Reshaping a minibinder against an RnfC barrel sandwich hybrid domain

The target was an RnfC barrel sandwich hybrid domain-containing protein from a Bacillota bacterium, possibly just one domain of it: MSPDGEGSKQQHGRQCEEGSRVVTVAVEATGGTRVRPGDRVRRGQDLGVAPDFGGRVVCPVSGTVEACGFDPARHVFEITIVADE

The starting binder was a helical miniprotein of 67 residues: PSFKKVFKEKLEEFPPEMRKEMIKFRNSFEKFVEQQGEDDPDKIMKDFLKSMEVLQKKLERRLRERQ

Backbone model:
């Protein structure tokens, strides 16, 4: 017989909506990627030349590079970043 | 046919003012392929040649815009 019967517990204290998110950034392939999978990156870090030689691309979030891909039809590398928080 | 030989032949089809950018792309692409560990030579060559065509069109557009 257990005397501790009360207590509907509510443990839902935190959170809600933050969570990791994934963003993809394209850079003009002639300039190469400046990062590799596994690298840490910071918001504002220069990632290279924008597609179609349109200026510079800066990293939109801080996080870790998950993958680098290549799209030959657009002549770009695509950098996939998992954002911190 | 080796990748290096095919690139050399392709490079000669373009005006000298485009060649520097094409060499930069070749270097960037070789580095990317090494990082990825991709070993399918037909896929590597197909992707490279397709992207060289796209690069040529981008460079031609830039030259026309200077006029």
């Amino acid at each position: 017989m257990s005397p501790d019967g009360e207590g509907s517990k509510q443990q839902h204290g935190r959170q809600c909506e933050e969570g990791s998110r994934v963003v993809t950034v394209a850079v003009e392939a002639t300039g190469g990627t400046r990062v590799r999978p596994g690298d840490r990156v910071r918001r504002g870090q220069d990632l290279g030349v924008a597609p179609d030689f349109g200026g510079r691309v800066v990293c939109p979030v801080s996080g870790t590079v998950e993958a680098c891909g290549f799209d030959p039809a657009r002549h770009v590398f695509e950098i996939t970043i998992v954002a911190d928080e | 046919p080796s990748f290096k030989k095919v690139f050399k032949e392709k490079l000669e089809e373009f005006p000298p003012e485009m060649r520097k950018e094409m060499i930069k792309f070749r270097n960037s692409f070789e580095k990317f392929v090494e990082q990825q560990g991709e070993d399918d030579p037909d896929k590597i060559m197909k992707d490279f040649l397709k992207s060289m065509e796209v690069l040529q069109k981008k460079l031609e557009r830039r030259l026309r815009e200077r006029q």

The binder's second helix lay along the target's Ala29 to Gly32 and the strand from Cys68 to Phe70. Its third helix crossed the target's Pro72 to His75 and reached Glu28, Asp52 and Phe53. All structures and changes in binding described here were predicted, and none was measured. Substitutions were always in the binder, and each design was made from and compared with the baseline, the best design up to that point.

The first design combined Phe25→His, Leu59→Val and Arg62→Met. Phe25 had rested against the target's Ala29, Thr30, Phe70 and His75, and the other two against its Phe53. The set was predicted to destabilize the complex greatly. His25 hydrogen-bonded to His75 but left Ala29 and Thr30, Val59 lost Phe53, and Met62 kept it. The binder's Ser51 also lost its hydrogen bonds to His75, so the new bond probably did not repay what was given up.

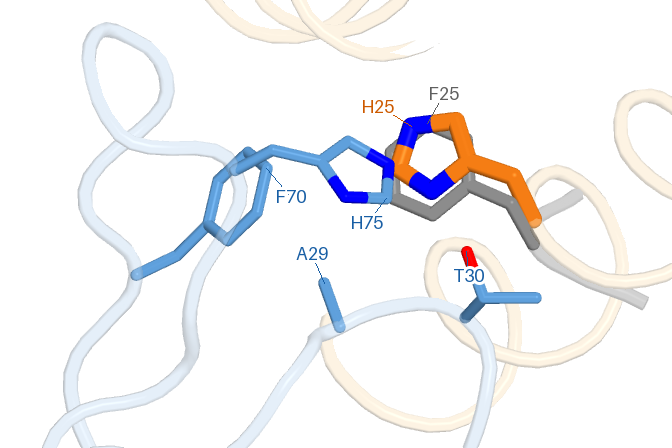
Phe25→His beside target Ala29, Thr30, Phe70 and His75, with the old side chain gray, the new one orange and the target blue. Here and below, any dashes link polar atoms that lie close in one sampled model; only those that persist from model to model count as bonds in the text.

Ser28→Asn changed a residue that hydrogen-bonded to the target backbone at Thr30 and Gly32. It was predicted to stabilize the complex and became the baseline. Asn28 bonded to the backbone of Thr30 and Gly31 while lying against Gly32. Glycines leave their backbone accessible, and the longer amide may have fitted this stretch better than a hydroxyl.

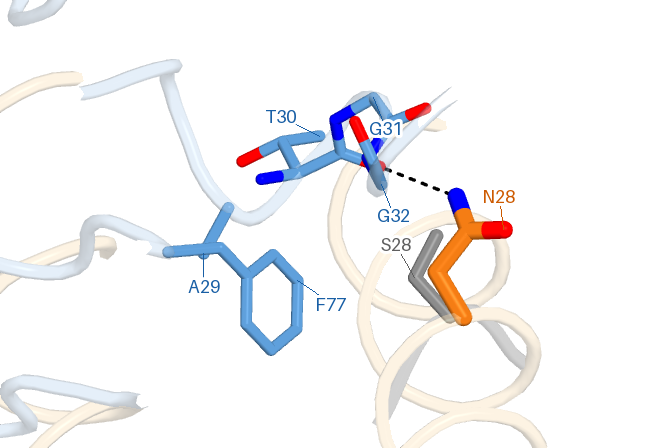
Ser28→Asn with target Thr30, Gly31 and Gly32.

Next came Phe32→Val, Gln35→Val and Val54→Phe. On the target, Phe32 had covered Cys68, Gly69, Phe70 and Phe77, Gln35 had met Arg36, and Val54 had touched Ala73 and His75. The prediction was a much less stable complex. Val32 reached only the phenylalanines, Val35 traded Arg36 for Cys68, and Phe54 added Arg74, whose backbone bond to the binder's Lys58 disappeared. Removing the ring at 32 was a plausible cost, though it was not tested alone.

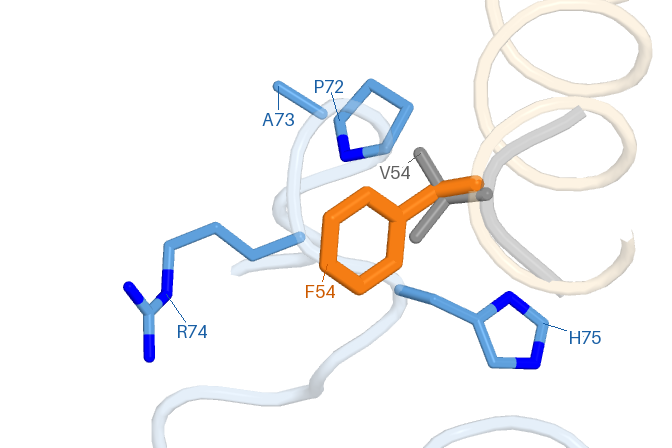
Val54→Phe with target Ala73, Arg74 and His75.

Another design carried Lys24→Pro, Phe25→Tyr and Lys58→Leu. Lys24 had touched the target's Thr30, next to the patch under Phe25, while Lys58 had formed salt bridges with the target's Glu28 and Asp52. Together they were predicted to destabilize the complex severely. Leu58 could form neither the salt bridges nor the bond to Arg74, Tyr25 lost Phe70, and Pro24 only grazed Thr30. Proline may also have strained the helix, since it lacks a backbone amide hydrogen.

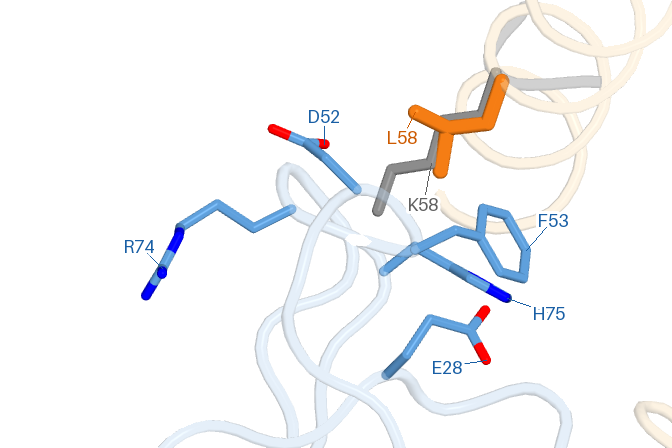
Lys58→Leu with target Glu28, Asp52, Phe53, Arg74 and His75.

Ser51→Leu replaced a small residue that sat against the target's Phe70 and Pro72 and hydrogen-bonded to its His75. A large predicted destabilization followed, and the binder could not be placed reliably. Leucine has no hydroxyl and was probably too bulky for so close an approach.

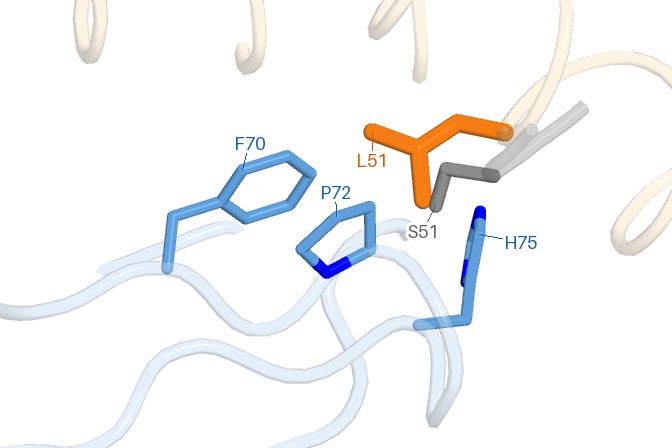
Ser51→Leu with target Phe70, Pro72 and His75.

Asn28→Tyr, Phe29→Met and Lys58→Pro altered the residues that met the target's Thr30 to Gly32, its Phe70 and its acidic pair, respectively. This too was predicted to destabilize the complex sharply. The binding mode was uncertain, leaving no contacts to interpret. Crowding by tyrosine, the lost charge and a proline within the third helix were all possible causes.

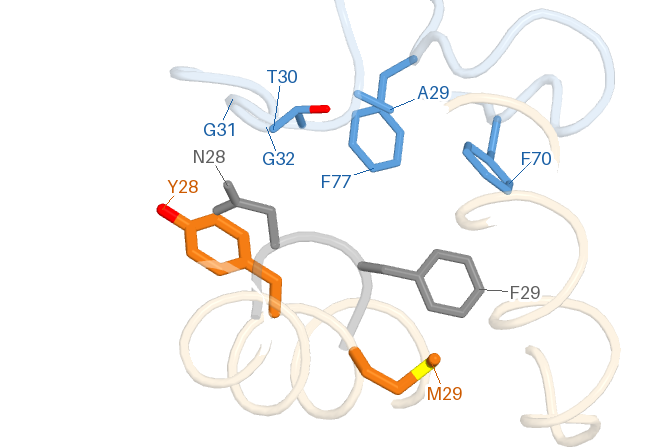
Asn28→Tyr and Phe29→Met, laid onto the earlier design's pose, with target Thr30, Gly31, Gly32 and Phe70.

Lys10→Arg fell in the first helix, where the lysine had no lasting contact with the target. Predicted stability was essentially unchanged, and the baseline stayed. Arginine kept the charge and likewise stayed clear of the interface.

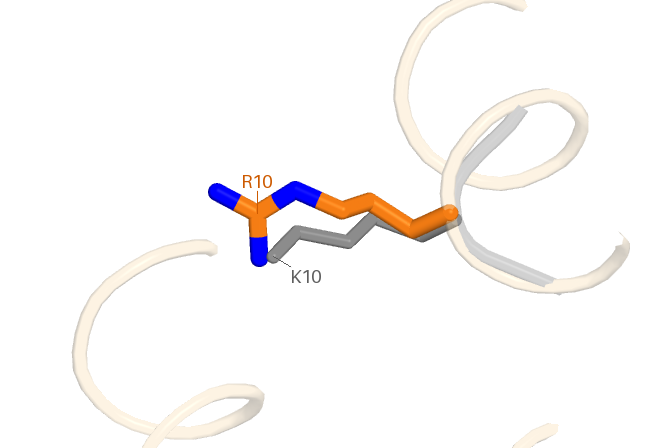
Lys10→Arg, with no target residue near enough to draw.

Phe32→Glu and Gln36→Val were tried together with Ser51→Leu. Phe32 had covered the target's Cys68 to Phe70, the binder's Gln36 had bonded to the Cys68 backbone, and Ser51 to His75. The complex was predicted to be far less stable, and no dependable arrangement emerged. A carboxylate seemed ill-suited to the nonpolar patch, but Leu51 had been disruptive alone and could explain the result.

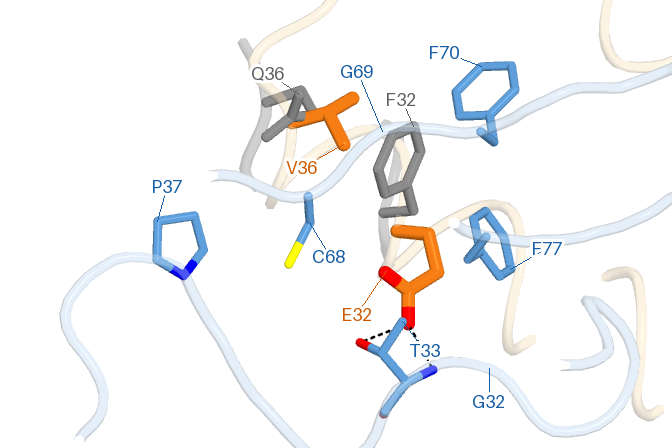
Phe32→Glu and Gln36→Val with target Cys68, Gly69, Phe70 and Phe77.

Lys50→Ser, Leu55→Ala and Lys58→Gln all lay in the third helix. Lys50 had touched the target's Pro72 and Ala73, Leu55 its Phe53 and His75, and Lys58 its acidic pair. The trio was predicted to destabilize the complex. Ser50 only brushed Pro72, Gln58 made no salt bridges, and both Ala55 and the binder's Leu59 lost Phe53. This end of the interface had apparently loosened.

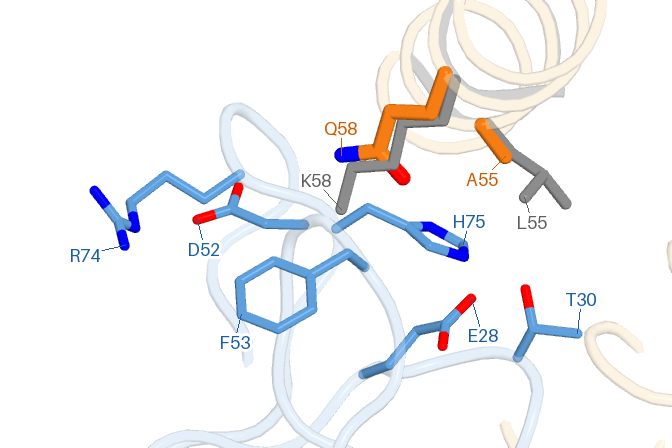
Lys58→Gln and Leu55→Ala with target Glu28, Asp52, Phe53 and His75.

Leu55→Thr, on its own, changed the side chain spanning the target's Phe53 and His75. It was predicted to destabilize the complex markedly. Thr55 gained a hydrogen bond to His75 but did not reach Phe53, and the binder's Lys58 lost that ring too. Nonpolar contact with Phe53 seemed to be worth more than an extra polar bond.

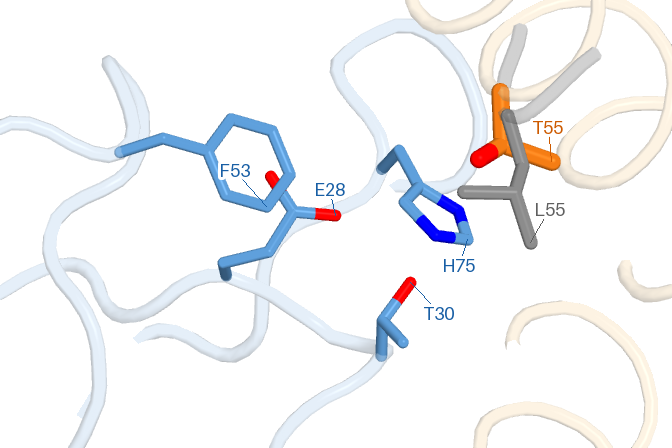
Leu55→Thr with target Phe53 and His75.

The next design joined Glu21→Asp, Asn28→His and Leu55→Phe. Glu21 had touched the target's Thr30, Asn28 had bonded to its Thr30 and Gly31, and Leu55 had lain across its Phe53 and His75. The predicted result was a large loss of stability. Asp21 still met Thr30, but His28 lost its bond there while reaching Phe77, and Phe55 lost Phe53. The binder's Phe25, Gln35 and Asp47 also shed contacts, suggesting that the new rings shifted its seating.

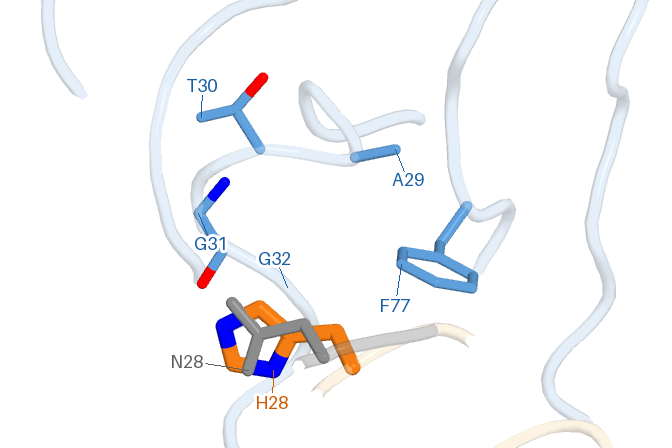
Asn28→His with target Thr30, Gly31, Gly32 and Phe77.

Phe29→His, Lys50→Pro and Leu59→Phe changed residues touching the target's Phe70, its Pro72 and Ala73, and its Phe53, respectively. They were predicted to destabilize the complex. His29 stayed on Phe70, but neither Pro50 nor Phe59 held on to the target. Those losses, or a proline distorting the helix, may have been responsible.

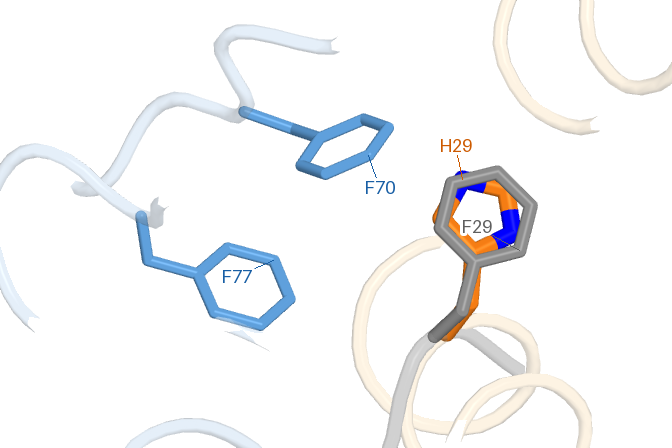
Phe29→His with target Phe70 and Phe77.

Lys50→Thr shortened the side chain beside the target's Pro72 and Ala73. It made no appreciable difference to predicted stability and was not kept. Thr50 retained Pro72 and left Ala73, while the binder's Ser51 gained a bond to the Pro72 backbone. The lysine itself appeared dispensable.

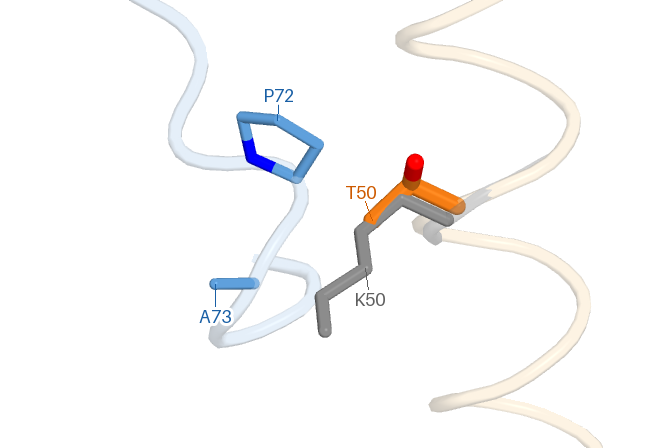
Lys50→Thr with target Pro72 and Ala73.

Phe25→Ala, Lys31→Arg and Phe32→Gln followed. Both phenylalanines had met the target's Phe70 and its surroundings, whereas Lys31 had no regular partner there. The combination was predicted to destabilize the complex. Ala25 scarcely reached Thr30 and His75, Gln32 left Cys68 and Gly69, and Arg31 stayed free. The binder's Asn28 also lost its backbone bonds, so the rings may have helped to position the helix.

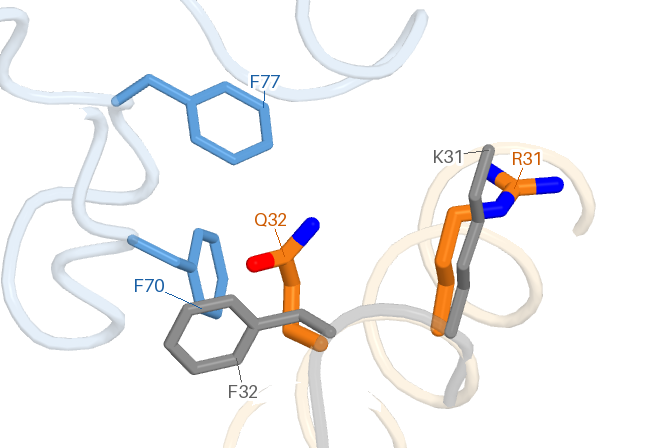
Phe32→Gln and Lys31→Arg, with the old binder laid onto the new pose, beside target Phe70 and Phe77.

Lys24→Arg, Phe32→Trp and Lys46→Ser came as a set. Lys24 had touched the target's Thr30, Phe32 its Cys68, Gly69, Phe70 and Phe77, and Lys46 nothing consistently. This design was predicted to stabilize the complex and became the baseline. Arg24 kept Thr30, and Ser46 stayed off the target. Trp32 preserved the old contacts and added a hydrogen bond to the Cys68 backbone, which an indole NH can donate and phenylalanine cannot. That was an appealing explanation, but no design isolated it.

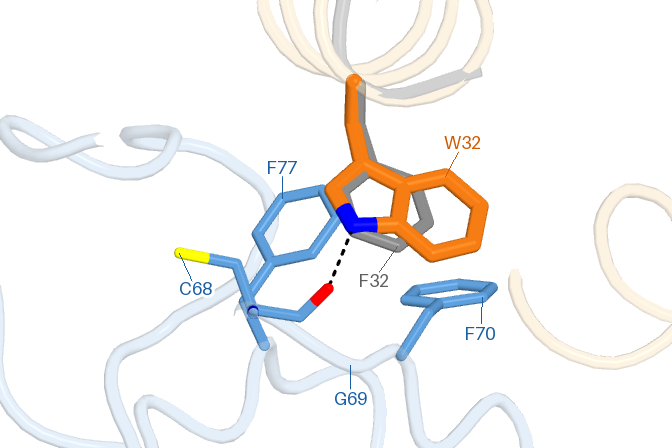
Phe32→Trp with target Cys68, Gly69, Phe70 and Phe77.

Phe48→Met changed a third-helix residue with no persistent target contact. The complex was predicted to be about as stable as before, and the baseline stood. Met48 also stayed off the target, and a new contact between the binder's Asn28 and the target's Gly31 brought no evident benefit.

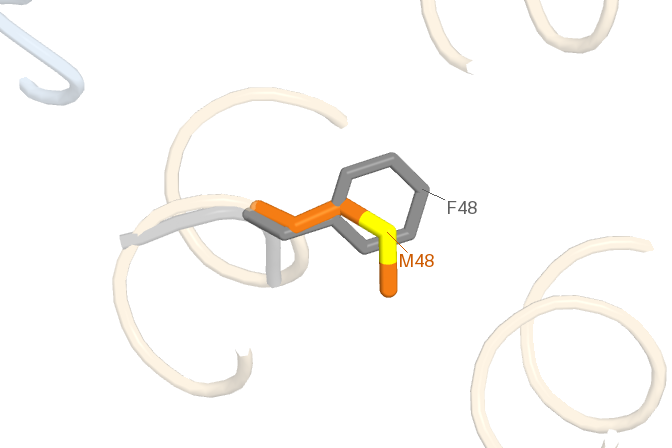
Phe48→Met, with no target residue close enough to show.

Lys50→Thr was then tried on the newer baseline, where the lysine still touched the target's Pro72 and Ala73. The predicted effect was again neutral, and it was not carried forward. Thr50 kept only Pro72, and the binder's Trp32 lost its packing against the target's Cys68. Neither loss seemed to matter much.

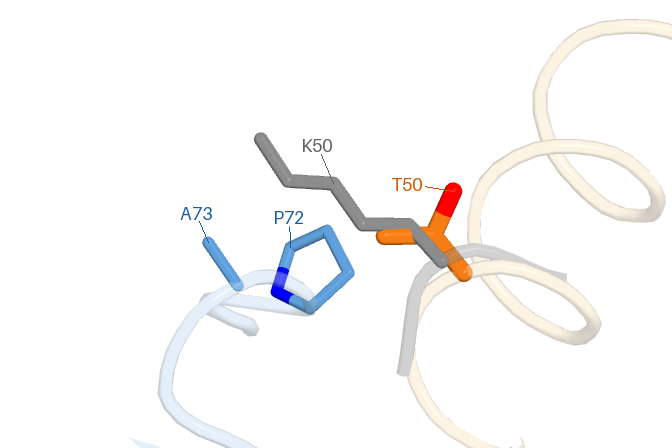
Lys50→Thr in the newer baseline, with target Pro72 and Ala73.

Glu21→Asp, Gln35→Glu and Gln56→Gly were made together. Glu21 had touched the target's Thr30 and Gln35 its Arg36, while Gln56 had no stable partner on the target. The design was predicted to stabilize the complex and became the baseline. Asp21 only skimmed Thr30, Gly56 made no contact, and Glu35 remained against Arg36. Opposite charges may have helped there, but no salt bridge appeared, and the contacts did not explain the gain.

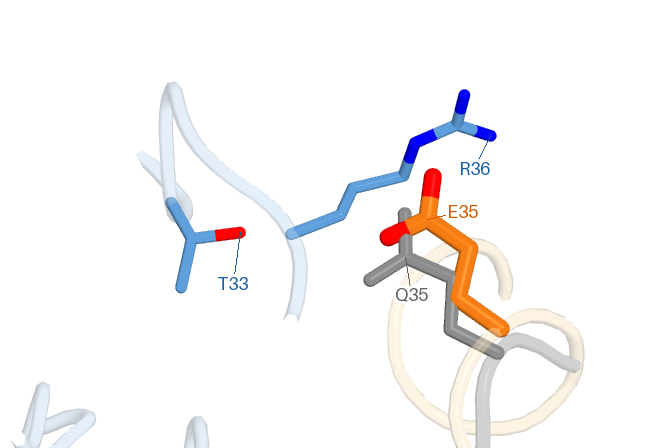
Gln35→Glu with target Thr33 and Arg36.

That design was the best overall, carrying Glu21→Asp, Lys24→Arg, Ser28→Asn, Phe32→Trp, Gln35→Glu, Lys46→Ser and Gln56→Gly. Its interface was modelled with confidence, and its complex was predicted to be far more stable than the starting one.

Its sequence was: PSFKKVFKEKLEEFPPEMRKDMIRFRNNFEKWVEEQGEDDPDKIMSDFLKSMEVLGKKLERRLRERQ

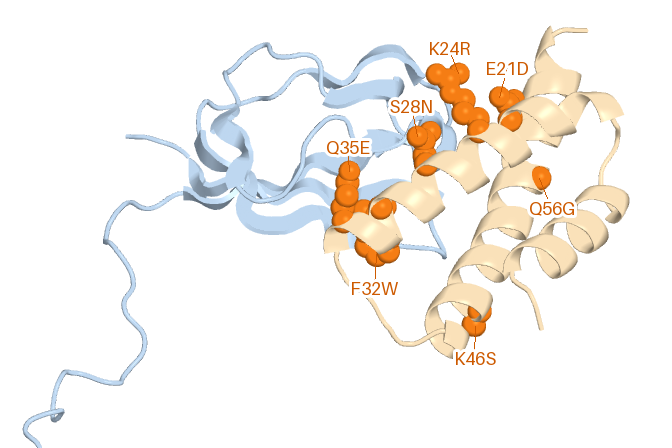
The whole final complex, with the target pale blue, the binder pale orange and side chains that differ from the start as orange spheres.

On the binder's second helix, the predictions favored aromatic side chains at 25, 29 and 32 around the target's Phe70, with tryptophan at 32 also bonding to the Cys68 backbone. They favored asparagine at 28 for the target's Thr30 to Gly32 backbone, the only gain traced to a single substitution. On the third helix they favored a small hydroxyl at 51 beside the target's His75, leucines at 55 and 59 against its Phe53, and lysine at 58 for its Glu28 and Asp52. Glutamate at 35 suited the target's Arg36, on weaker evidence, while binder positions 10, 48 and 50 tolerated some change.

The predictions argued most directly against bulk at 51 and a short polar residue at 55. From combined substitutions only, they also argued against rings at 28, shrinking the aromatics at 25 or 32, removing the charge at 58, and putting proline in either binding helix.